# Antibody Fv designs against a histidine kinase-, DNA gyrase B-, and HSP90-like ATPase from Bacillota

Target sequence: MRSEKSKIQGIVKELMSNSLNAGATEIKVQVDRGKEKTVIKVTDNGKGMDEKTLKGVLDLLNQPRRDELEDYYGGLAGDSQTASGLNIVGMLVDEAKVFSEEGKGTTVEVVRYKR

Starting Fv, numbered sequentially along each chain: VH: QVQLPESGPRLVKPSETLSLTCSVSGEDISTSQQYLTWIRQHPGKGLEWIGNIFNRRYIDYSPSLKTRLTISIDTSKNQFYLRLNSATAADTAVYYCARSQRYYSLRTGKLIYEEVWGQGTTVTVSS VL: DIVMTQSPLSLPVTPGEPASISCRSSQSLLNKNGNNLLDWYLQKPGQSPQLLIYLASNRASGVPDRFSGSGSGTYFTLKISRVEAEDVGVYYCMQSLQTPYTFGQGTKVEIK

All structures and binding outcomes here were computed, not measured.

## 1. VH Y103S and Y104G

The Y103S/Y104G mutant was predicted to bind far less avidly than the starting design, the initial reference. In CDR-H3, VH Y103 had rested against target strand residues K97 and F99. VH Y104 had covered target helix residues L54 and L58 and formed a backbone hydrogen bond with target V98. The mutant had no reliable placement, plausibly because such small residues could not cover these surfaces.

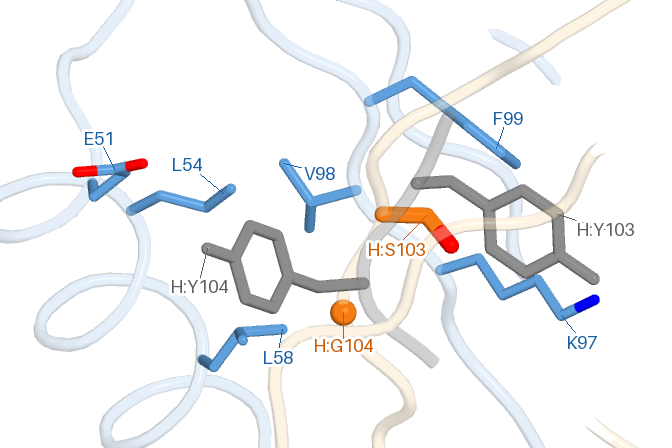
VH Y103S and Y104G near target L54, L58, K97 and F99, with old side chains gray, new ones orange and target residues blue. The close-ups each come from a single predicted structure, whose polar contacts are dashed; the description keeps to bonds found in a majority of the models.

## 2. VH Y103R and Y104I

In the Y103R/Y104I variant, the modelled interaction was greatly weakened, and no dependable pose emerged. Arginine would bring positive charge near target K97, while branched isoleucine might not reach the target leucines as a ring did. Either could have been responsible.

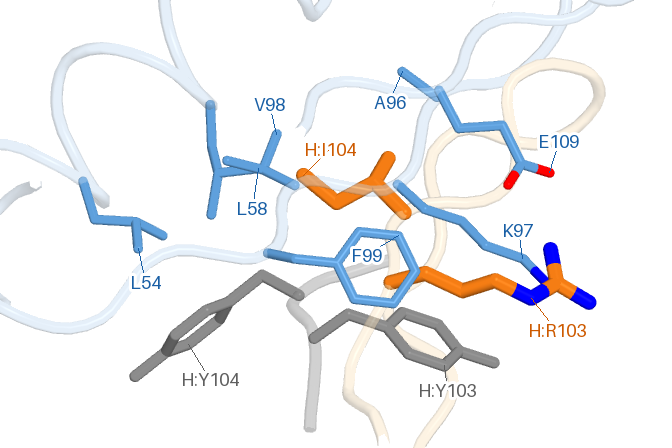
VH Y103R and Y104I, overlaid on the earlier pose, near target L54, L58, K97 and F99.

## 3. VH T31S, F54R, Y104D and R107Q

With T31S, F54R, Y104D and R107Q present, the predicted hold loosened sharply. VH T31 had hydrogen-bonded to target Q30 and T43, VH F54 had lain against target E101 and K104, and VH R107 had grazed target E95. The variant's position was uncertain. Aspartate facing the target leucines seemed unfavorable, but its effect was not isolated.

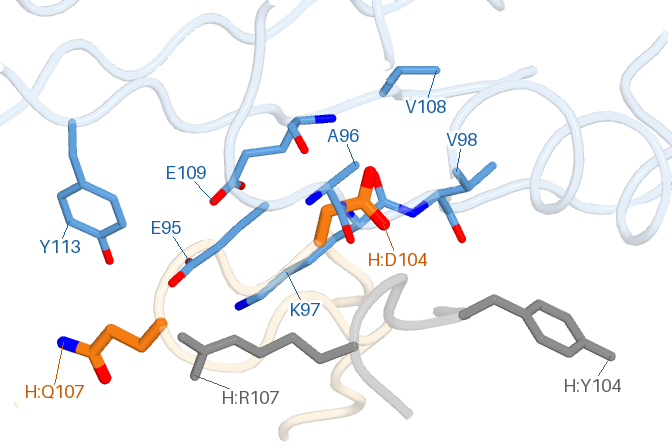
VH Y104D and R107Q, overlaid on the earlier pose, near target E95, K97 and V98.

## 4. VH T31H and Y104F

The T31H/Y104F mutant was expected to bind less avidly than the reference. VH F104 kept the leucine contacts and the backbone bond to target V98. In CDR-H1, however, VH H31 gave up target Q30 and T43 to lean on target K41 and T107. Hydrogen bonds from VH S32 to target K41 and from VH Q33 to target T107 also disappeared, although VH Q33 gained one to the target K104 backbone. This suggested, without proving, that histidine had disturbed the loop.

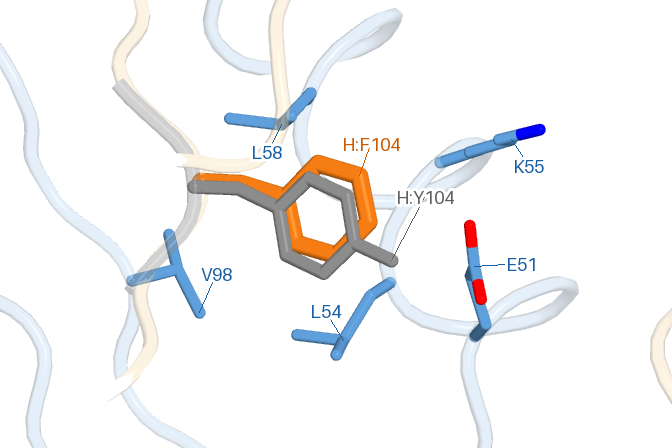
VH Y104F near target E51, L54, K55, L58 and V98.

## 5. VH D28I and G109L

In the D28I/G109L variant, the predicted interaction was strengthened, and it became the reference. VH I28 in CDR-H1 only brushed target Q30, as the aspartate had. VH L109 in CDR-H3 just reached target N62, where glycine had made no lasting contact. Such marginal contacts did not explain the gain.

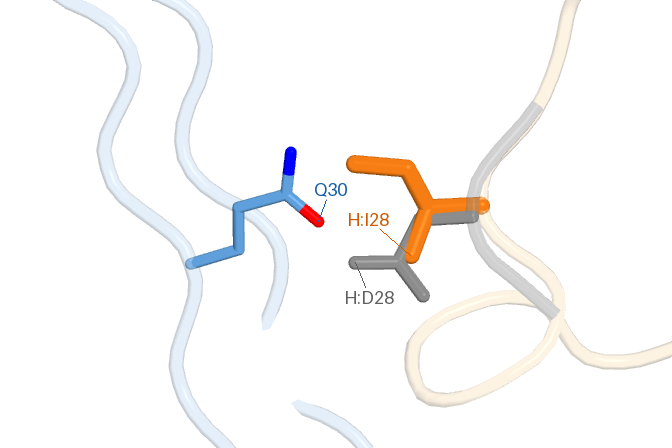
VH D28I beside target Q30.

## 6. VH Y35A and N55T

Once Y35A and N55T were present, the computed hold loosened greatly, leaving no trustworthy pose. VH Y35 in CDR-H1 had lain against target E101 and hydrogen-bonded to it, neither of which alanine was likely to manage. VH N55 in CDR-H2 had bonded to the target K104 backbone. Losing these polar anchors was a plausible cause.

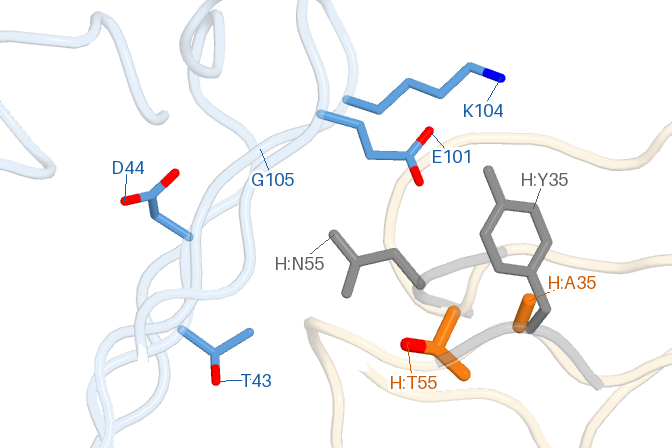
VH Y35A and N55T, overlaid on the earlier pose, near target E101 and K104.

## 7. VH S30N

The S30N mutant was predicted to bind less avidly than the reference. This CDR-H1 residue went from grazing target K28 to grazing target K41. Its neighbor VH T31 lost its contacts with target Q30 and T43, while VH Y35 gained a hydrogen bond to target K104. The larger side chain probably shifted the loop.

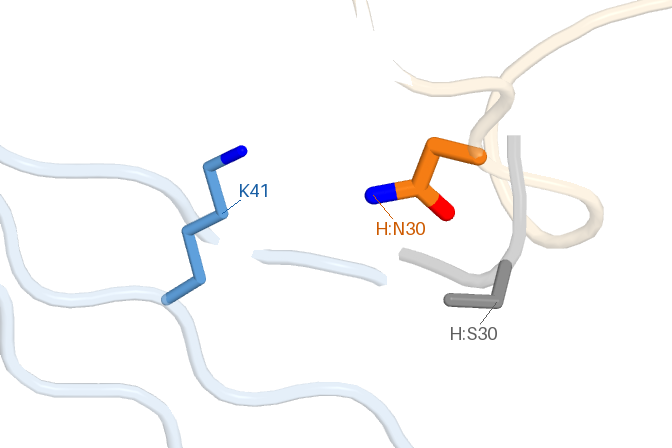
VH S30N near target K41, with the earlier binder overlaid on the new pose.

## 8. VH Q34L

In the Q34L variant, the modelled interaction was strengthened, making it the new reference. Neither glutamine nor leucine at this CDR-H1 position touched the target consistently. VH R56 took over from the VH T31 backbone in hydrogen-bonding to target T43. The benefit was presumably indirect, perhaps through better support of the loop.

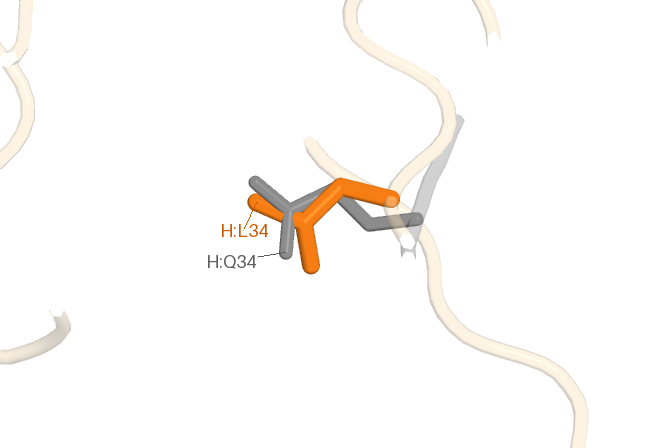
VH Q34L, with no target residue near enough to draw.

## 9. VH Q33F

With Q33F present, the predicted hold loosened. VH Q33 had touched target F99 and hydrogen-bonded to the side chain and backbone of target T107. Phenylalanine gave up those bonds and spread over target F99, S100 and G105 through T107. VH T31 regained target T43 as VH R56 lost its bond there, and a salt bridge between VH R107 and target E95 disappeared. In this background, broader coverage apparently did not repay the polar losses.

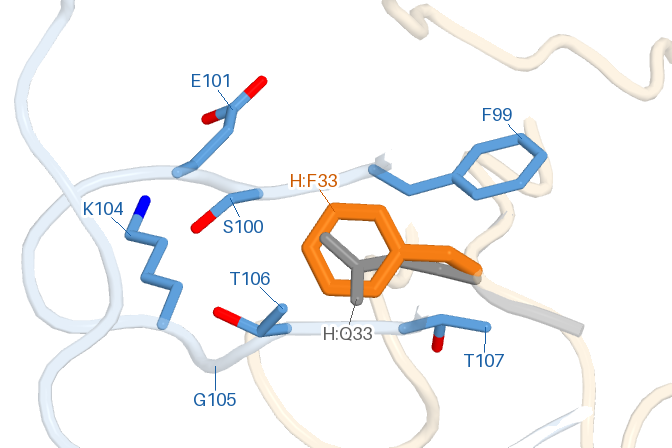
VH Q33F near target F99, S100, G105, T106 and T107.

## 10. VH Y103G

The Y103G mutant was expected to bind far less avidly than the reference. Where the ring had covered target K97 and F99, glycine scarcely met target V98 and F99. Nearby contacts shifted too: VH L106 left target L61 and N62 for V98, and VH R107 traded its salt bridge with target E95 for a bond to the target D94 backbone. This single edit suggested that the tyrosine both covered the strand and positioned CDR-H3.

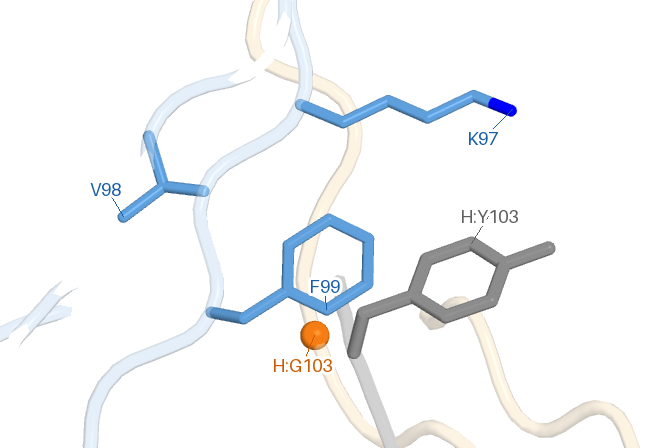
VH Y103G near target K97, V98 and F99.

## 11. VH R57K, R102Q, Y103V and L109F

In the R57K/R102Q/Y103V/L109F variant, the computed interaction was greatly weakened, with no credible pose. VH R57 in CDR-H2 had rested on target N45, VH R102 had skimmed target F99 and E101, and VH L109 had lacked a stable contact. Removal of the VH Y103 ring was the likeliest cause given round 10, though the other edits may have contributed.

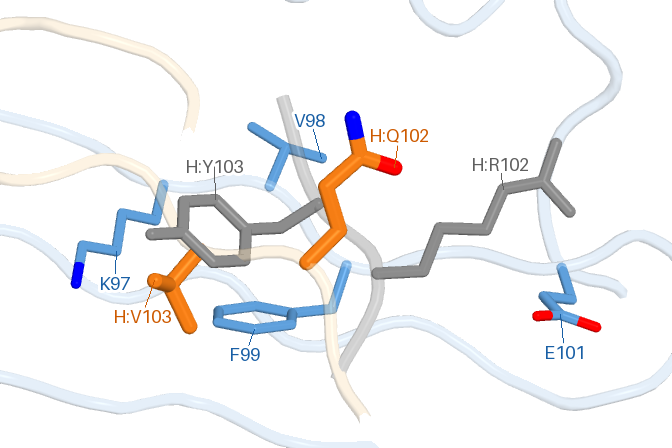
VH R102Q and Y103V, overlaid on the earlier pose, near target K97, F99 and E101.

## 12. VH Q33F, R56E, Y58E and I59T

With Q33F, R56E, Y58E and I59T together, the predicted hold tightened, and this design became the reference. VH F33 again replaced hydrogen bonds with broad coverage, now including target E101 and K104. In CDR-H2, VH E58 formed a salt bridge with target K104, which tyrosine had merely leaned on. R56E removed a positive charge near target K28, along with the contact to target T43. Neither VH E56 nor VH T59 steadily touched the target.

The backbones of VH S30 and T31 gained bonds to target K28 and T43, respectively, while VH F54 lost target E101 and VH N55 lost its bond to target K104. Since Q33F alone had been unfavorable, better charge matching was a plausible explanation, but no individual edit could be credited.

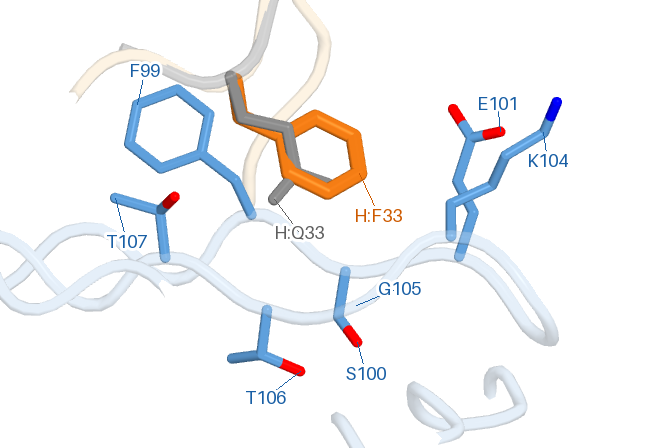
VH Q33F near target F99, S100, E101, K104, T106 and T107.

## 13. VH F54Y and Q101M

The F54Y/Q101M mutant was predicted to bind far less avidly than the reference and could not be placed reliably. VH F54 had contacted target K104, and VH Q101 in CDR-H3 had contacted target F99. These contacts did not explain so large a loss from fairly mild substitutions.

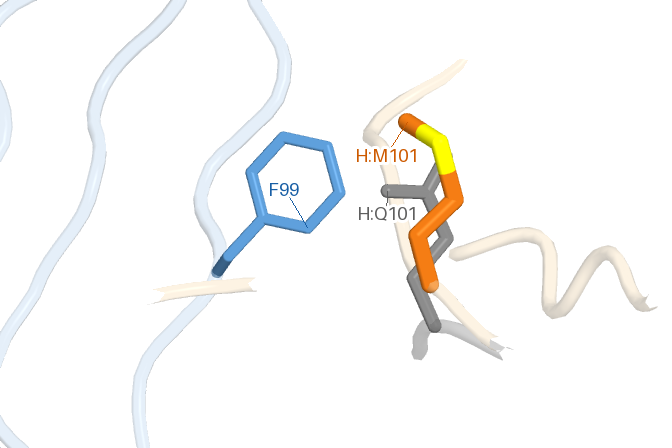
VH Q101M, overlaid on the earlier pose, beside target F99.

## 14. VH F33Y, Y103N, Y104F and L106Y

In the F33Y/Y103N/Y104F/L106Y variant, the modelled interaction was greatly weakened, and the pose was unresolved. The edits removed the VH Y103 ring and the VH Y104 hydroxyl, whose residue by then hydrogen-bonded to target E51. They also enlarged VH F33 and VH L106, the latter nestled among target L58, L61, N62 and A96. Lost coverage and crowding were both possible causes.

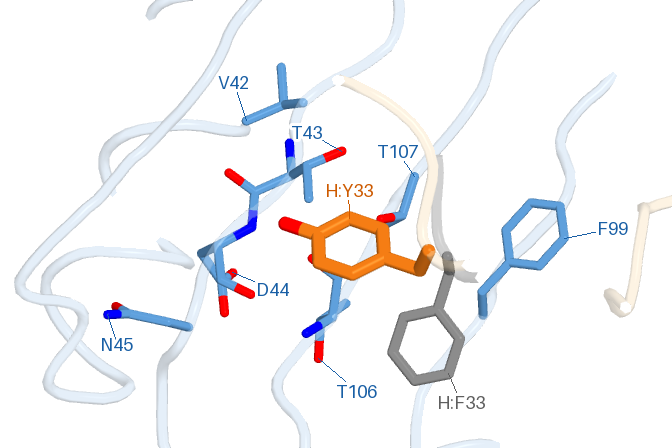
VH F33Y, overlaid on the earlier pose, near target T43, F99, T106 and T107.

## 15. VH S105A and L109W

Once S105A and L109W were present, the expected hold loosened. Both CDR-H3 positions stayed peripheral: VH 105 added a glancing contact with target K97 to that with A96, and VH 109 added target D59 to N62. VH L106 lost target L58, and VH R107 lost its salt bridge with target E95, suggesting that the loop had been displaced.

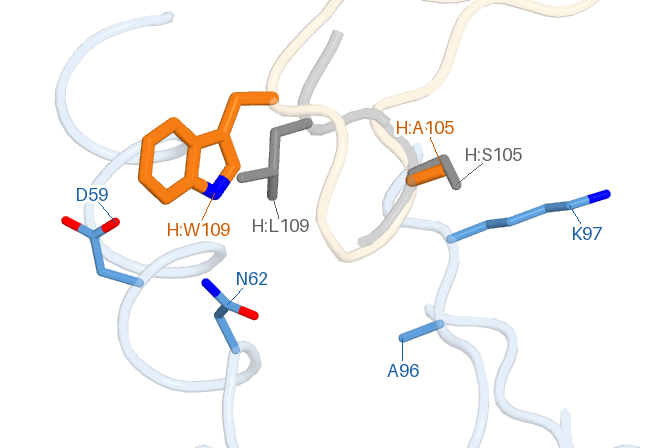
VH S105A and L109W near target D59, N62, A96 and K97.

## 16. VH S32D and E58W

The S32D/E58W mutant was predicted to bind far less avidly than the reference, with no convincing pose. Tryptophan could not keep the salt bridge to target K104. Aspartate might have paired with target K41, but might also have fitted poorly where VH S32 had hydrogen-bonded to it. The two effects were not separated.

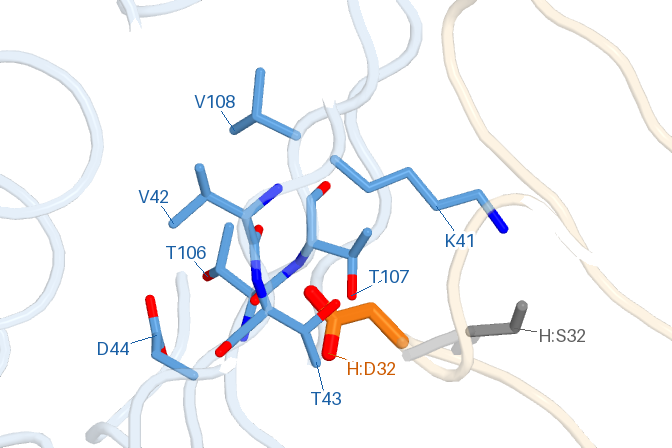
VH S32D, overlaid on the earlier pose, near target K41, T43 and T107.

## Final design

The best design came from round 12 and carried VH D28I, Q33F, Q34L, R56E, Y58E, I59T and G109L. It was predicted to bind far better than the start, with a confidently modelled interface.

Final sequence: VH: QVQLPESGPRLVKPSETLSLTCSVSGEIISTSFLYLTWIRQHPGKGLEWIGNIFNERETDYSPSLKTRLTISIDTSKNQFYLRLNSATAADTAVYYCARSQRYYSLRTLKLIYEEVWGQGTTVTVSS VL: DIVMTQSPLSLPVTPGEPASISCRSSQSLLNKNGNNLLDWYLQKPGQSPQLLIYLASNRASGVPDRFSGSGSGTYFTLKISRVEAEDVGVYYCMQSLQTPYTFGQGTKVEIK

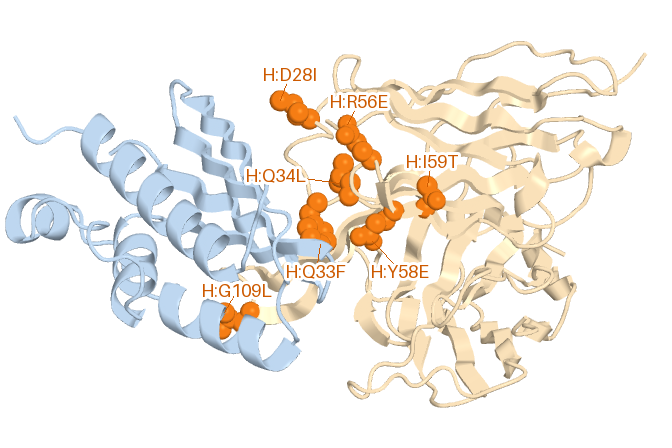
The final complex, with the target pale blue, the binder pale orange and side chains that differ from the start as orange spheres.

## What the predictions favored

The predictions favored a CDR-H3 with tyrosine at VH 103 over target K97 and F99, an aromatic ring at VH 104 against target L54 and L58, and leucine at VH 106 beside target L61 and A96. Backbone bonds to target V98 and A96 secured this stretch.

In CDR-H1, small polar residues at VH 30 to 32 suited target K28, Q30, K41 and T43, while VH Y35 engaged target E101. Phenylalanine at VH 33 was favored only alongside the CDR-H2 edits. Opposite charges paired VH R57 with target E26, VH E58 with target K104, VH R107 with target E95, and VL K32 with target E102. Hydrophobic residues with little target contact also appeared useful, most clearly VH L34.

The predictions argued against removing the VH Y103 ring and, less conclusively, against nonaromatic residues at VH 104, larger residues at VH 30 to 32, and positive charge near the target's lysines.